# Designing a minibinder for a histidine-containing phosphotransfer protein

The surface covered by the binder was a mostly helical face of a histidine-containing phosphotransfer protein from flowering plants. It combined a hydrophobic patch, a stretch of small residues and a rim of charged side chains.

Target sequence: MESDRLQKLYIDFASVVFREGFLDNQYTQLQQLQDESEPKFVLQVGTLFLEDSGKLINGLRSILDQQDVDFEKLDACVRKLMGSSASIGARRVKNVCMAFHNSCKKGSKEGCLKCLQQVAQEYLLVKRKLETLFKLETQILAAGGSVPLLSQ

Starting binder, 71 residues: KKKKKKKKKKKKKFAKQLERFEEKMKAFLKMVLKKADDDDDDDGITAEFVISFVIDLFKFLKKELKKKAEE

Folding the sequences together gives this model.
Amino acid sequence: MESDRLQKLYIDFASVVFREGFLDNQYTQLQQLQDESEPKFVLQVGTLFLEDSGKLINGLRSILDQQDVDFEKLDACVRKLMGSSASIGARRVKNVCMAFHNSCKKGSKEGCLKCLQQVAQEYLLVKRKLETLFKLETQILAAGGSVPLLSQ
Amino acid sequence: KKKKKKKKKKKKKFAKQLERFEEKMKAFLKMVLKKADDDDDDDGITAEFVISFVIDLFKFLKKELKKKAEE
Repeated sequence: MESDRLQKLYIDFASVVFREGFLDNQYTQLQQLQDESEPKFVLQVGTLFLEDSGKLINGLRSILDQQDVDFEKLDACVRKLMGSSASIGARRVKNVCMAFHNSCKKGSKEGCLKCLQQVAQEYLLVKRKLETLFKLETQILAAGGSVPLLSQ
Repeated sequence: KKKKKKKKKKKKKFAKQLERFEEKMKAFLKMVLKKADDDDDDDGITAEFVISFVIDLFKFLKKELKKKAEE
């Protein structure tokens, strides 16, 4: 069956995403809230995360482009991104945010610029993984199947 | 009269959808807070930043539902 093949592809891809640390167990717990009454709940949460995170990363760039870096404002932005990434299970993004927070506390512009490059890179990677998961989800639904719950 | 009845029916559907989203947001918040509480690893992640994201998510979903109801 076409939906069975798509479901297997989805499970196989997701297992790689989890194994490589792009998503953690919090993402699986988020999936458990998805049901037939709200069948795109995870997609909606992930969409907000990606939109918010993109804006936050642009804000980090803006703050770091200033002649005098406001490290308190920078840290507030980093902590917001840390909270949202933890909430969805974006483990690699969260981990860079922790290093970024430490650089903000030290007032190290060089450290913050390195962390900005890293968090932007990790954001793009997890964005691509989430977009692939959502694409497969949409294809499964279009084929008349149900989106499988992922186990870690 | 017909227009009024249709508008009232749309409002009831929106309110019911919003109630379902609110229940899921409460459950999501509970899950994320329990995970933070079970982890002794408090590497700068606090409940307030998680709560802030969940509140923003609820506002976002409410806004998206309102848009769909007005189409």

All structures and binding outcomes here were computed predictions, and none was measured in an experiment.

At the start, the binder's first helix placed Phe28 against target Leu30, Leu33 and Ser87. Its second helix gathered Phe53, Leu57 and Phe60 around target Leu48. Each trial mutated the baseline, meaning the best design so far. Residues belong to the binder unless marked as the target's.

## Trial 1

The Met31 to Leu, Asp56 to Trp mutant was predicted to bind more avidly than the starting design. On the first helix, Leu31 kept methionine's contacts with target Gln29 and Leu33. On the second, Asp56 had sat near target Asp52, whereas Trp56 rested against that residue and target Leu48. Trading charge repulsion for packing plausibly helped, although neither mutation was tested alone. Both entered the baseline.

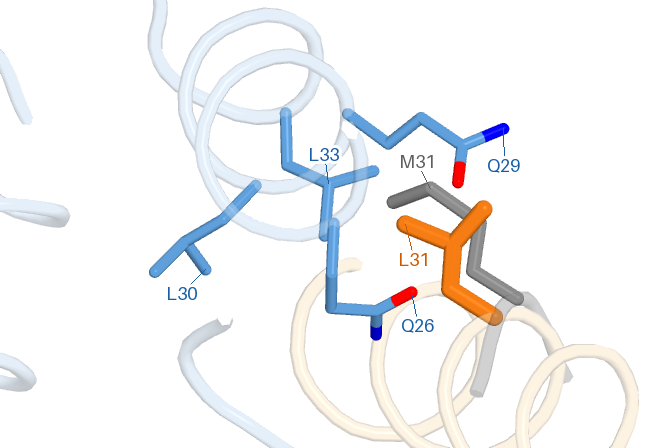
Met31 to Leu, with the old side chain gray, the new one orange, and target Gln29, Leu30 and Leu33 blue. Each close-up shows one of several predicted models, with close polar atoms joined by dashes; the description keeps to bonds found in a majority of the models.

## Trial 2

Bearing Ala27 to Trp and Phe53 to Ser, the binder was expected to bind far less strongly. Ala27 had contacted target Leu33, and Phe53 had covered target Phe49, Ser84 and Ser87. The mutant could not be placed reliably, so crowding at 27 and lost aromatic packing at 53 remained conjectures. The baseline stood.

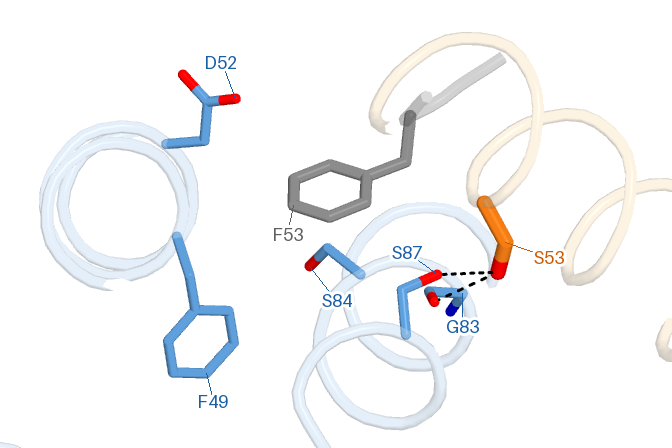
Phe53 to Ser, near target Phe49, Ser84 and Ser87.

## Trial 3

Making Arg20 to Gln, Phe28 to Ile and Lys35 to Phe left the baseline much the better predicted binder. Arg20 had only grazed target Ser37, but Phe28 had occupied the hydrophobic patch and Lys35 had formed a salt bridge with target Asp24. Either of those last changes could have hurt, but no dependable complex emerged to show how.

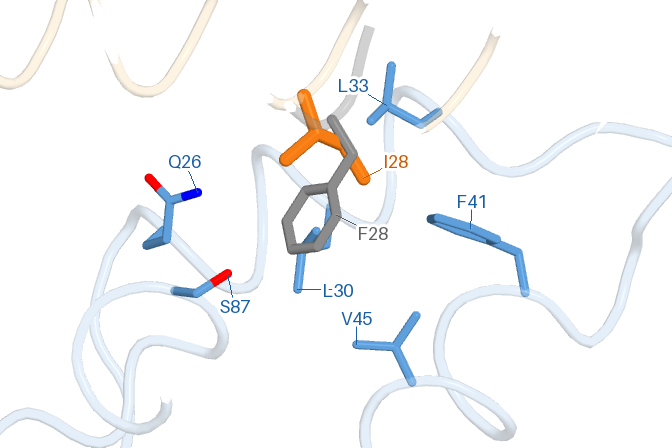
Phe28 to Ile, among target Leu30, Leu33, Val45 and Ser87.

## Trial 4

The Val50 to Ala mutant was predicted to bind more avidly and became the baseline. Both side chains lay on the second helix against target Gly83. Glycine lets a neighboring helix approach closely, so the smaller alanine probably fitted more comfortably. Elsewhere, Phe21 regained contact with target Glu38, and Lys35 no longer sat near the like charge of target Lys94.

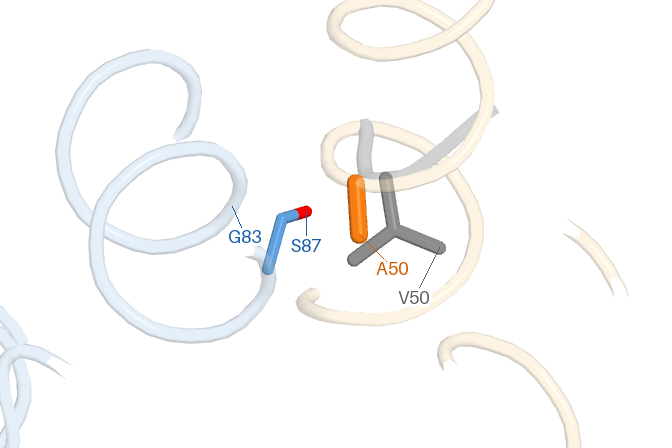
Val50 to Ala, opposite target Gly83 and Ser87.

## Trial 5

With Leu57 to Tyr, the binder was computed to bind much less strongly. Leucine had met target Val45 and Leu48; tyrosine also reached target Phe41, while Leu61 lost target Gln44. The larger, more polar ring may have disturbed the fit of the second helix. Leucine stayed.

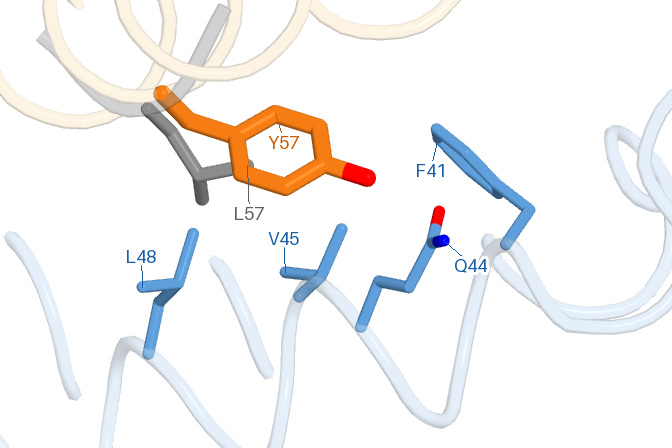
Leu57 to Tyr, beside target Phe41, Val45 and Leu48.

## Trial 6

Introducing Ala27 to Gly, Phe28 to Tyr and Trp56 to Tyr roughly matched the baseline in predicted binding. Tyr28 preserved the ring's packing and added hydrogen bonding to target Ser87. However, Gly27 scarcely reached target Leu33, and Tyr56 lost target Leu48 and only brushed target Asp52. Gains and losses may have cancelled, and none of the mutations was kept.

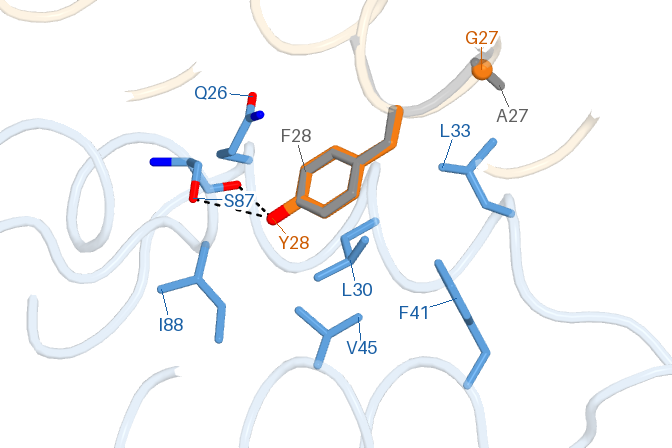
Phe28 to Tyr and Ala27 to Gly, with target Leu30, Leu33 and Ser87.

## Trial 7

The Phe21 to Trp mutant was expected to bind about as well as the baseline. Phe21, on the first helix, had leaned on target Glu38. Tryptophan added a hydrogen bond there and reached target Phe41 and Gln44, while Arg20 gained a salt bridge to target Glu38. Perhaps offsetting this, Trp56 lost target Leu48 and Leu61 lost target Gln44. Phenylalanine was retained.

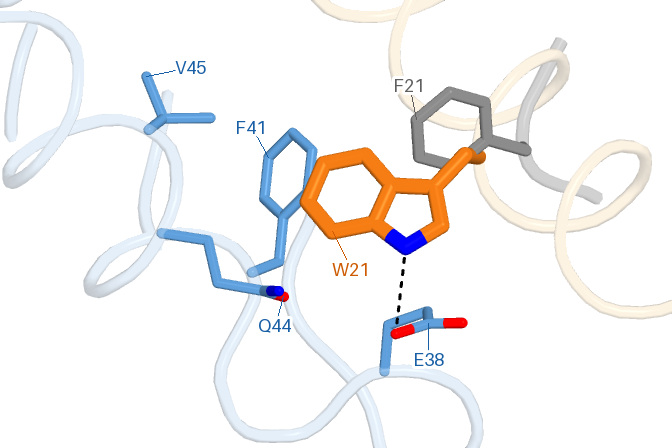
Phe21 to Trp, near target Glu38, Phe41 and Gln44.

## Trial 8

Carrying Phe28 to Asp, the binder had far weaker predicted binding and was set aside. The ring had contacted target Leu30, Leu33, Val45 and Ser87, and without it no trustworthy arrangement was found. This single mutation showed the position's importance, probably because a short, charged side chain is costly to bury among hydrophobic groups.

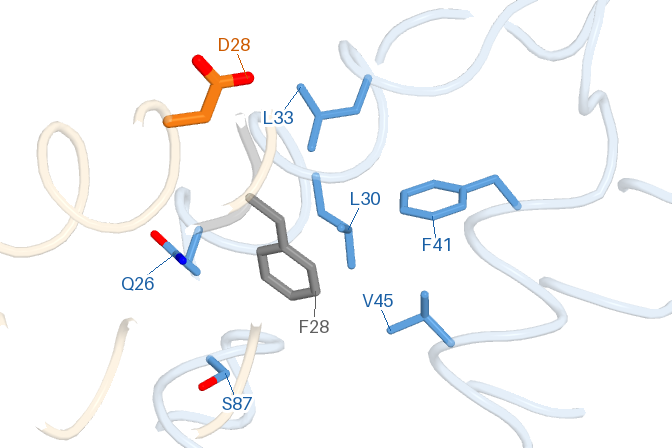
Phe28 to Asp, overlaid on the baseline's pose beside target Leu30, Leu33 and Val45.

## Trial 9

Once Arg20 to Leu and Ile45 to Lys were made, the baseline was outperformed in predicted binding. Arg20 had made a salt bridge to target Asp35 and a hydrogen bond to target Ser37; Leu20 simply rested on that serine. Lys45, like isoleucine, lay against target Arg79. Elsewhere, Asp41 gained a salt bridge to that arginine, and Lys24 exchanged a hydrogen bond to target Leu33 for one to target Ser37. These mixed changes did not clearly explain the gain. Both mutations were carried forward.

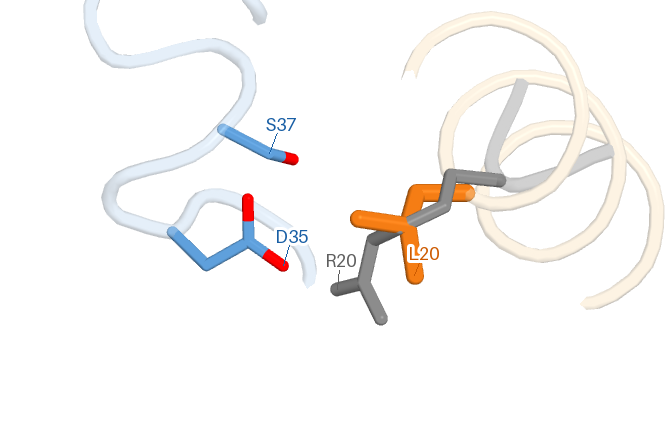
Arg20 to Leu, beside target Asp35 and Ser37.

## Trial 10

The Leu57 to Trp mutant was predicted to bind far less avidly and was dropped. Leucine had contacted target Leu48; tryptophan added target Phe41 and Val45, but Phe28 lost target Leu33. As with tyrosine, a bulky ring here seemed to touch more of the target while unsettling nearby packing.

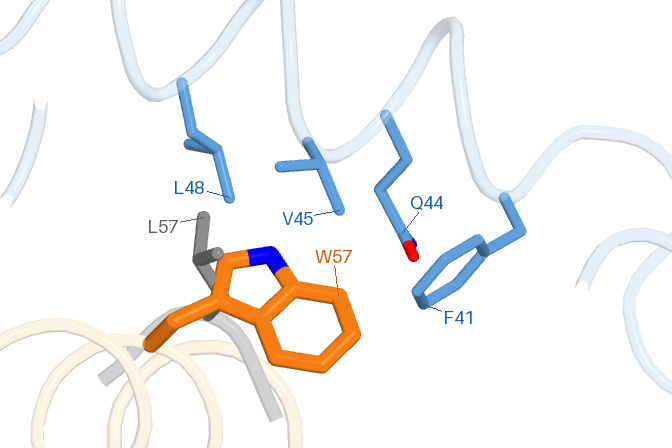
Leu57 to Trp, near target Phe41, Val45 and Leu48.

## Trial 11

Bearing Phe28 to Asn, Lys35 to His and Asp39 to Val, the binder was expected to bind much less strongly. The first helix gave up its central ring and the side chains that had formed salt bridges with target Asp24 and Lys94. The mutant's placement was uncertain, and the effects could not be separated. The baseline was unchanged.

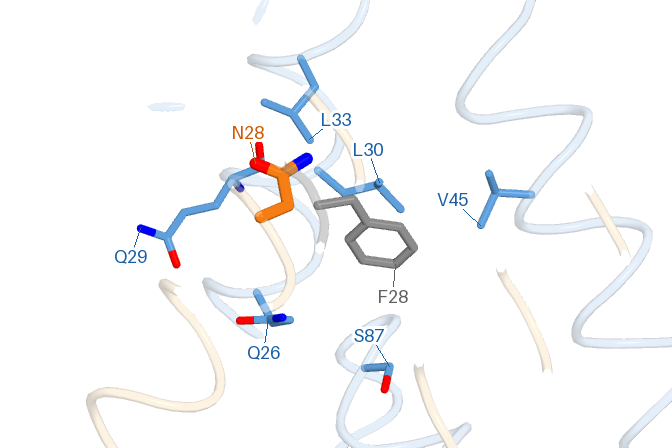
Phe28 to Asn, overlaid on the baseline's pose near target Leu30, Leu33 and Ser87.

## Trial 12

Changing Phe49 to Tyr approximately matched the baseline's computed binding. Either ring, on the second helix, lay against target Arg79 and Lys80. The added hydroxyl apparently found no useful partner, and the mutation was not adopted in this trial.

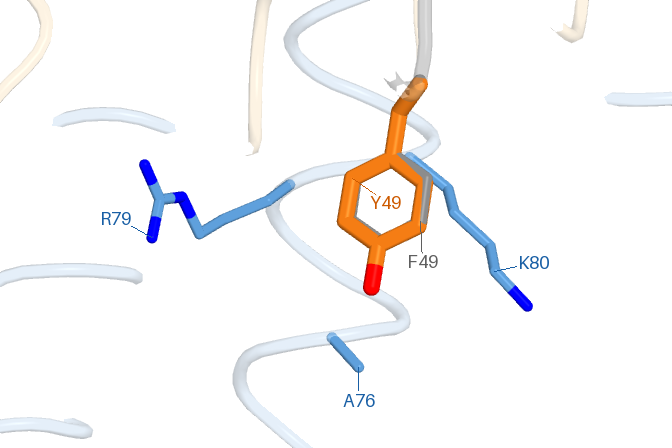
Phe49 to Tyr, alongside target Ala76, Arg79 and Lys80.

## Trial 13

The Leu61 to Met, Leu65 to Phe mutant was predicted to bind less avidly. Late in the second helix, Met61 kept leucine's contacts with target Gln44 and Leu48 and added target Phe41 and Val45. Position 65 hardly reached target Glu38 in either form. Loss of the salt bridge between Asp41 and target Arg79 may have mattered, but the cause was unclear. Both leucines stayed.

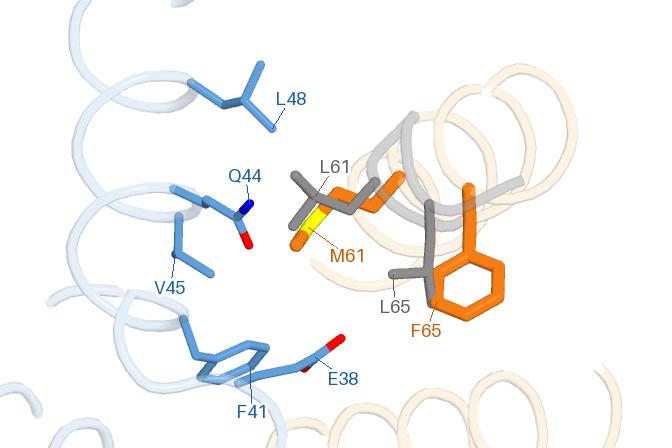
Leu61 to Met and Leu65 to Phe, with target Glu38, Phe41, Gln44 and Leu48.

## Trial 14

With Asp41 to Asn and Leu61 to Ile, the binder was modelled as binding less strongly. In the binder's loop, neutral Asn41 lost the salt bridge to target Arg79. Ile61, branched closer to the backbone than leucine, kept target Leu48 but lost target Gln44. Either loss could have contributed, and neither mutation was kept.

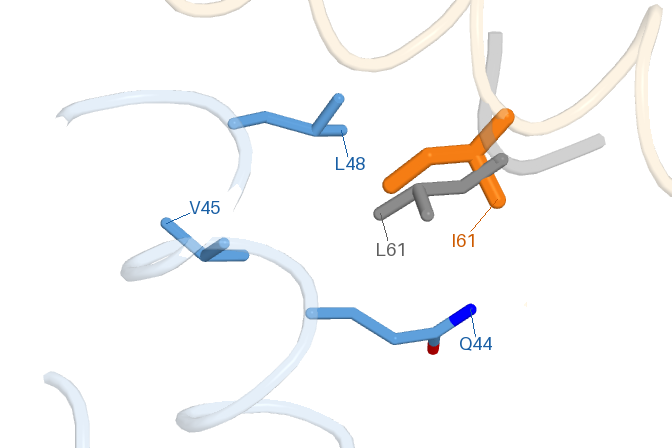
Leu61 to Ile, beside target Gln44, Val45 and Leu48.

## Trial 15

Making Met25 to Arg and Leu61 to Glu left the baseline the better predicted binder by far. Position 25, on the first helix, had no consistent target contact before or after. Glu61 gave up packing against target Gln44 and Leu48 and sat near target Glu38, suggesting that repulsion compounded the loss of hydrophobic contact.

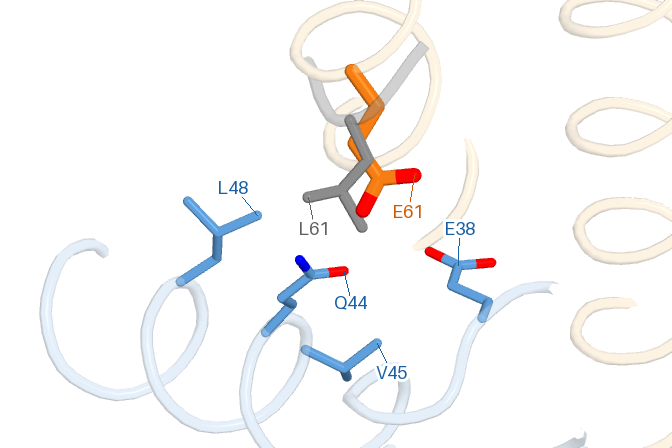
Leu61 to Glu, near target Glu38, Gln44 and Leu48.

## Trial 16

The Gln17 to Glu, Leu31 to Met mutant was expected to bind much as the baseline did. Position 17 lost only a glancing contact with target Ser37. Met31 kept target Gln29 and Leu33 and added target Leu30, suggesting that either hydrophobic side chain served there. The baseline was retained.

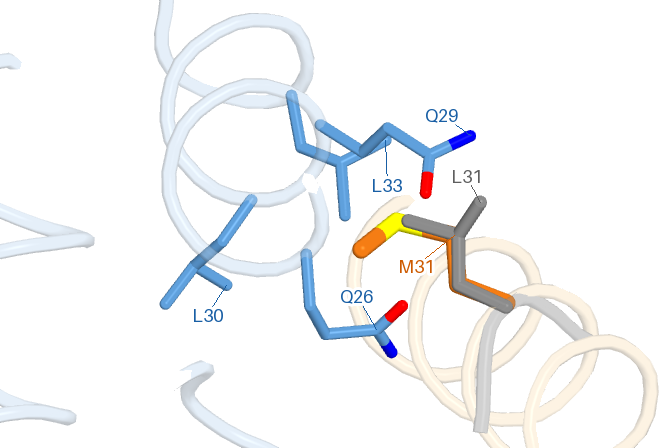
Leu31 to Met, facing target Gln29, Leu30 and Leu33.

## Trial 17

Carrying Val32 to Thr, Thr46 to Glu and Ala50 to Gln, the binder was predicted to bind far less strongly. Thr32 loosened valine's contact with target Ser87, and Glu46 traded packing against target Met82 for a salt bridge to target Lys94. Gln50 extended beyond target Gly83 to target Ala86, while Asp41 and Asp43 lost their bridges to target Arg79. Crowding at 50 would agree with trial 4, but was not isolated here. All three were discarded.

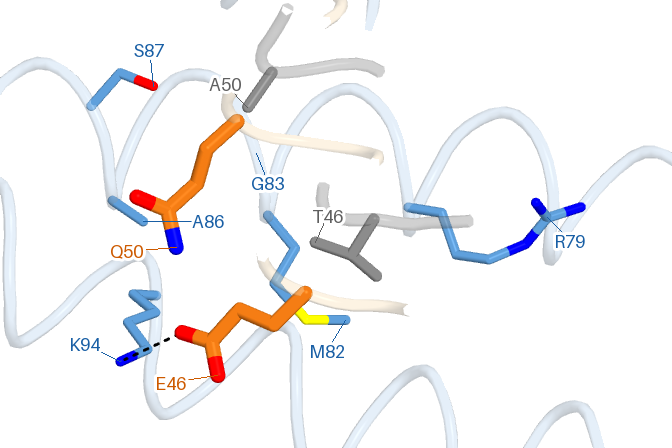
Ala50 to Gln and Thr46 to Glu, with target Met82, Gly83, Ala86 and Lys94.

## Trial 18

After Phe28 to Leu, Trp56 to Tyr and Leu57 to Ser, the baseline remained much the stronger predicted binder. Leu28 kept target Leu30 and Leu33 but lost target Ser87, and Tyr56 lost target Asp52. Ser57 only skimmed target Leu48. Shrinking these side chains together probably left the interface underfilled.

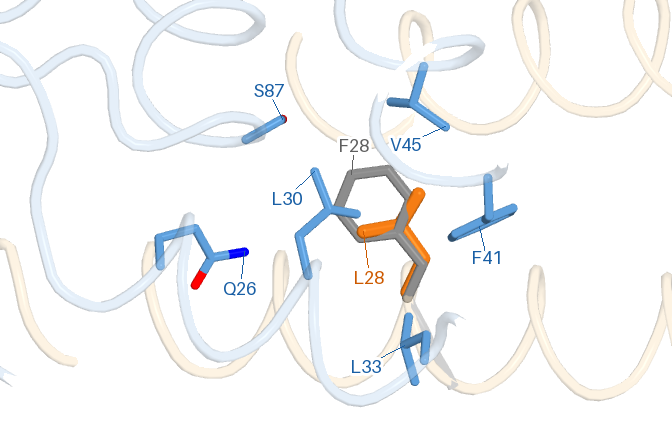
Phe28 to Leu, among target Leu30, Leu33 and Ser87.

## Trial 19

The Gln17 to Arg, Lys35 to Arg, Phe49 to Tyr mutant was predicted to bind more avidly. Where glutamine had grazed target Ser37, Arg17 formed a salt bridge with target Glu38. Arg35 kept lysine's bridge to target Asp24 and added packing and a backbone hydrogen bond at target Ala86. Tyr49 still lay on target Arg79 and Lys80. Since it had been neutral alone, the arginines were the likelier contributors. All three were kept.

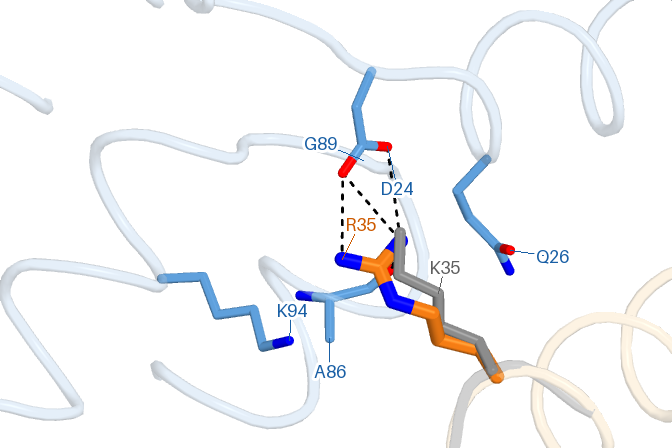
Lys35 to Arg, near target Asp24, Gln26, Ala86 and Lys94.

## What the target wanted from a binder

Trial 19 gave the best design, with far better predicted binding than the start. It carried Arg17, Leu20, Leu31, Arg35, Lys45, Tyr49, Ala50 and Trp56.

Final sequence: KKKKKKKKKKKKKFAKRLELFEEKMKAFLKLVLKRADDDDDDDGKTAEYAISFVIWLFKFLKKELKKKAEE

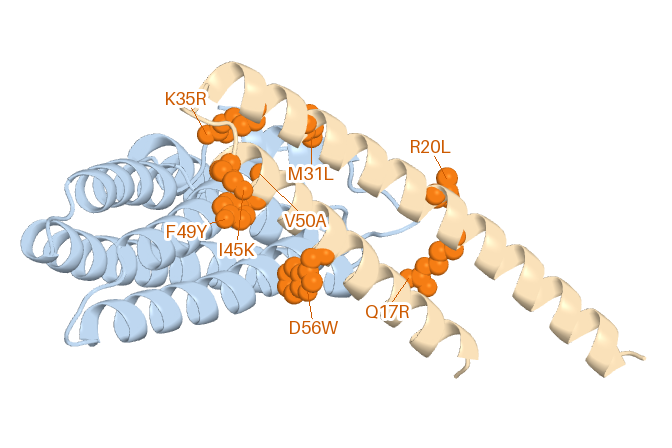
The final complex, with the target pale blue, the binder pale orange and side chains that differ from the start as orange spheres.

The predictions favored a hydrophobic center with closely matched side chain sizes. That meant an aromatic ring at 28 facing target Leu30 and Ser87, Phe53 over target Phe49 and Ser84, and a small alanine at 50 opposite target Gly83. Trp56, Leu57, Phe60 and Leu61 surrounded target Leu48.

At the rim, the favored design offered complementary charges. Arg17, Lys24 and Arg35 met target Glu38, Asp35 and Asp24, while aspartates at 39 and 41 to 43 met target Lys94, Arg79 and Lys105.

The predictions argued most directly against aspartate at 28 and large rings at 57. Combined mutations also cautioned against serine at 53, bulk at 50, replacing Leu61, and placing acids near target Glu38 or Asp52. Extra contacts alone were no guarantee of better predicted binding.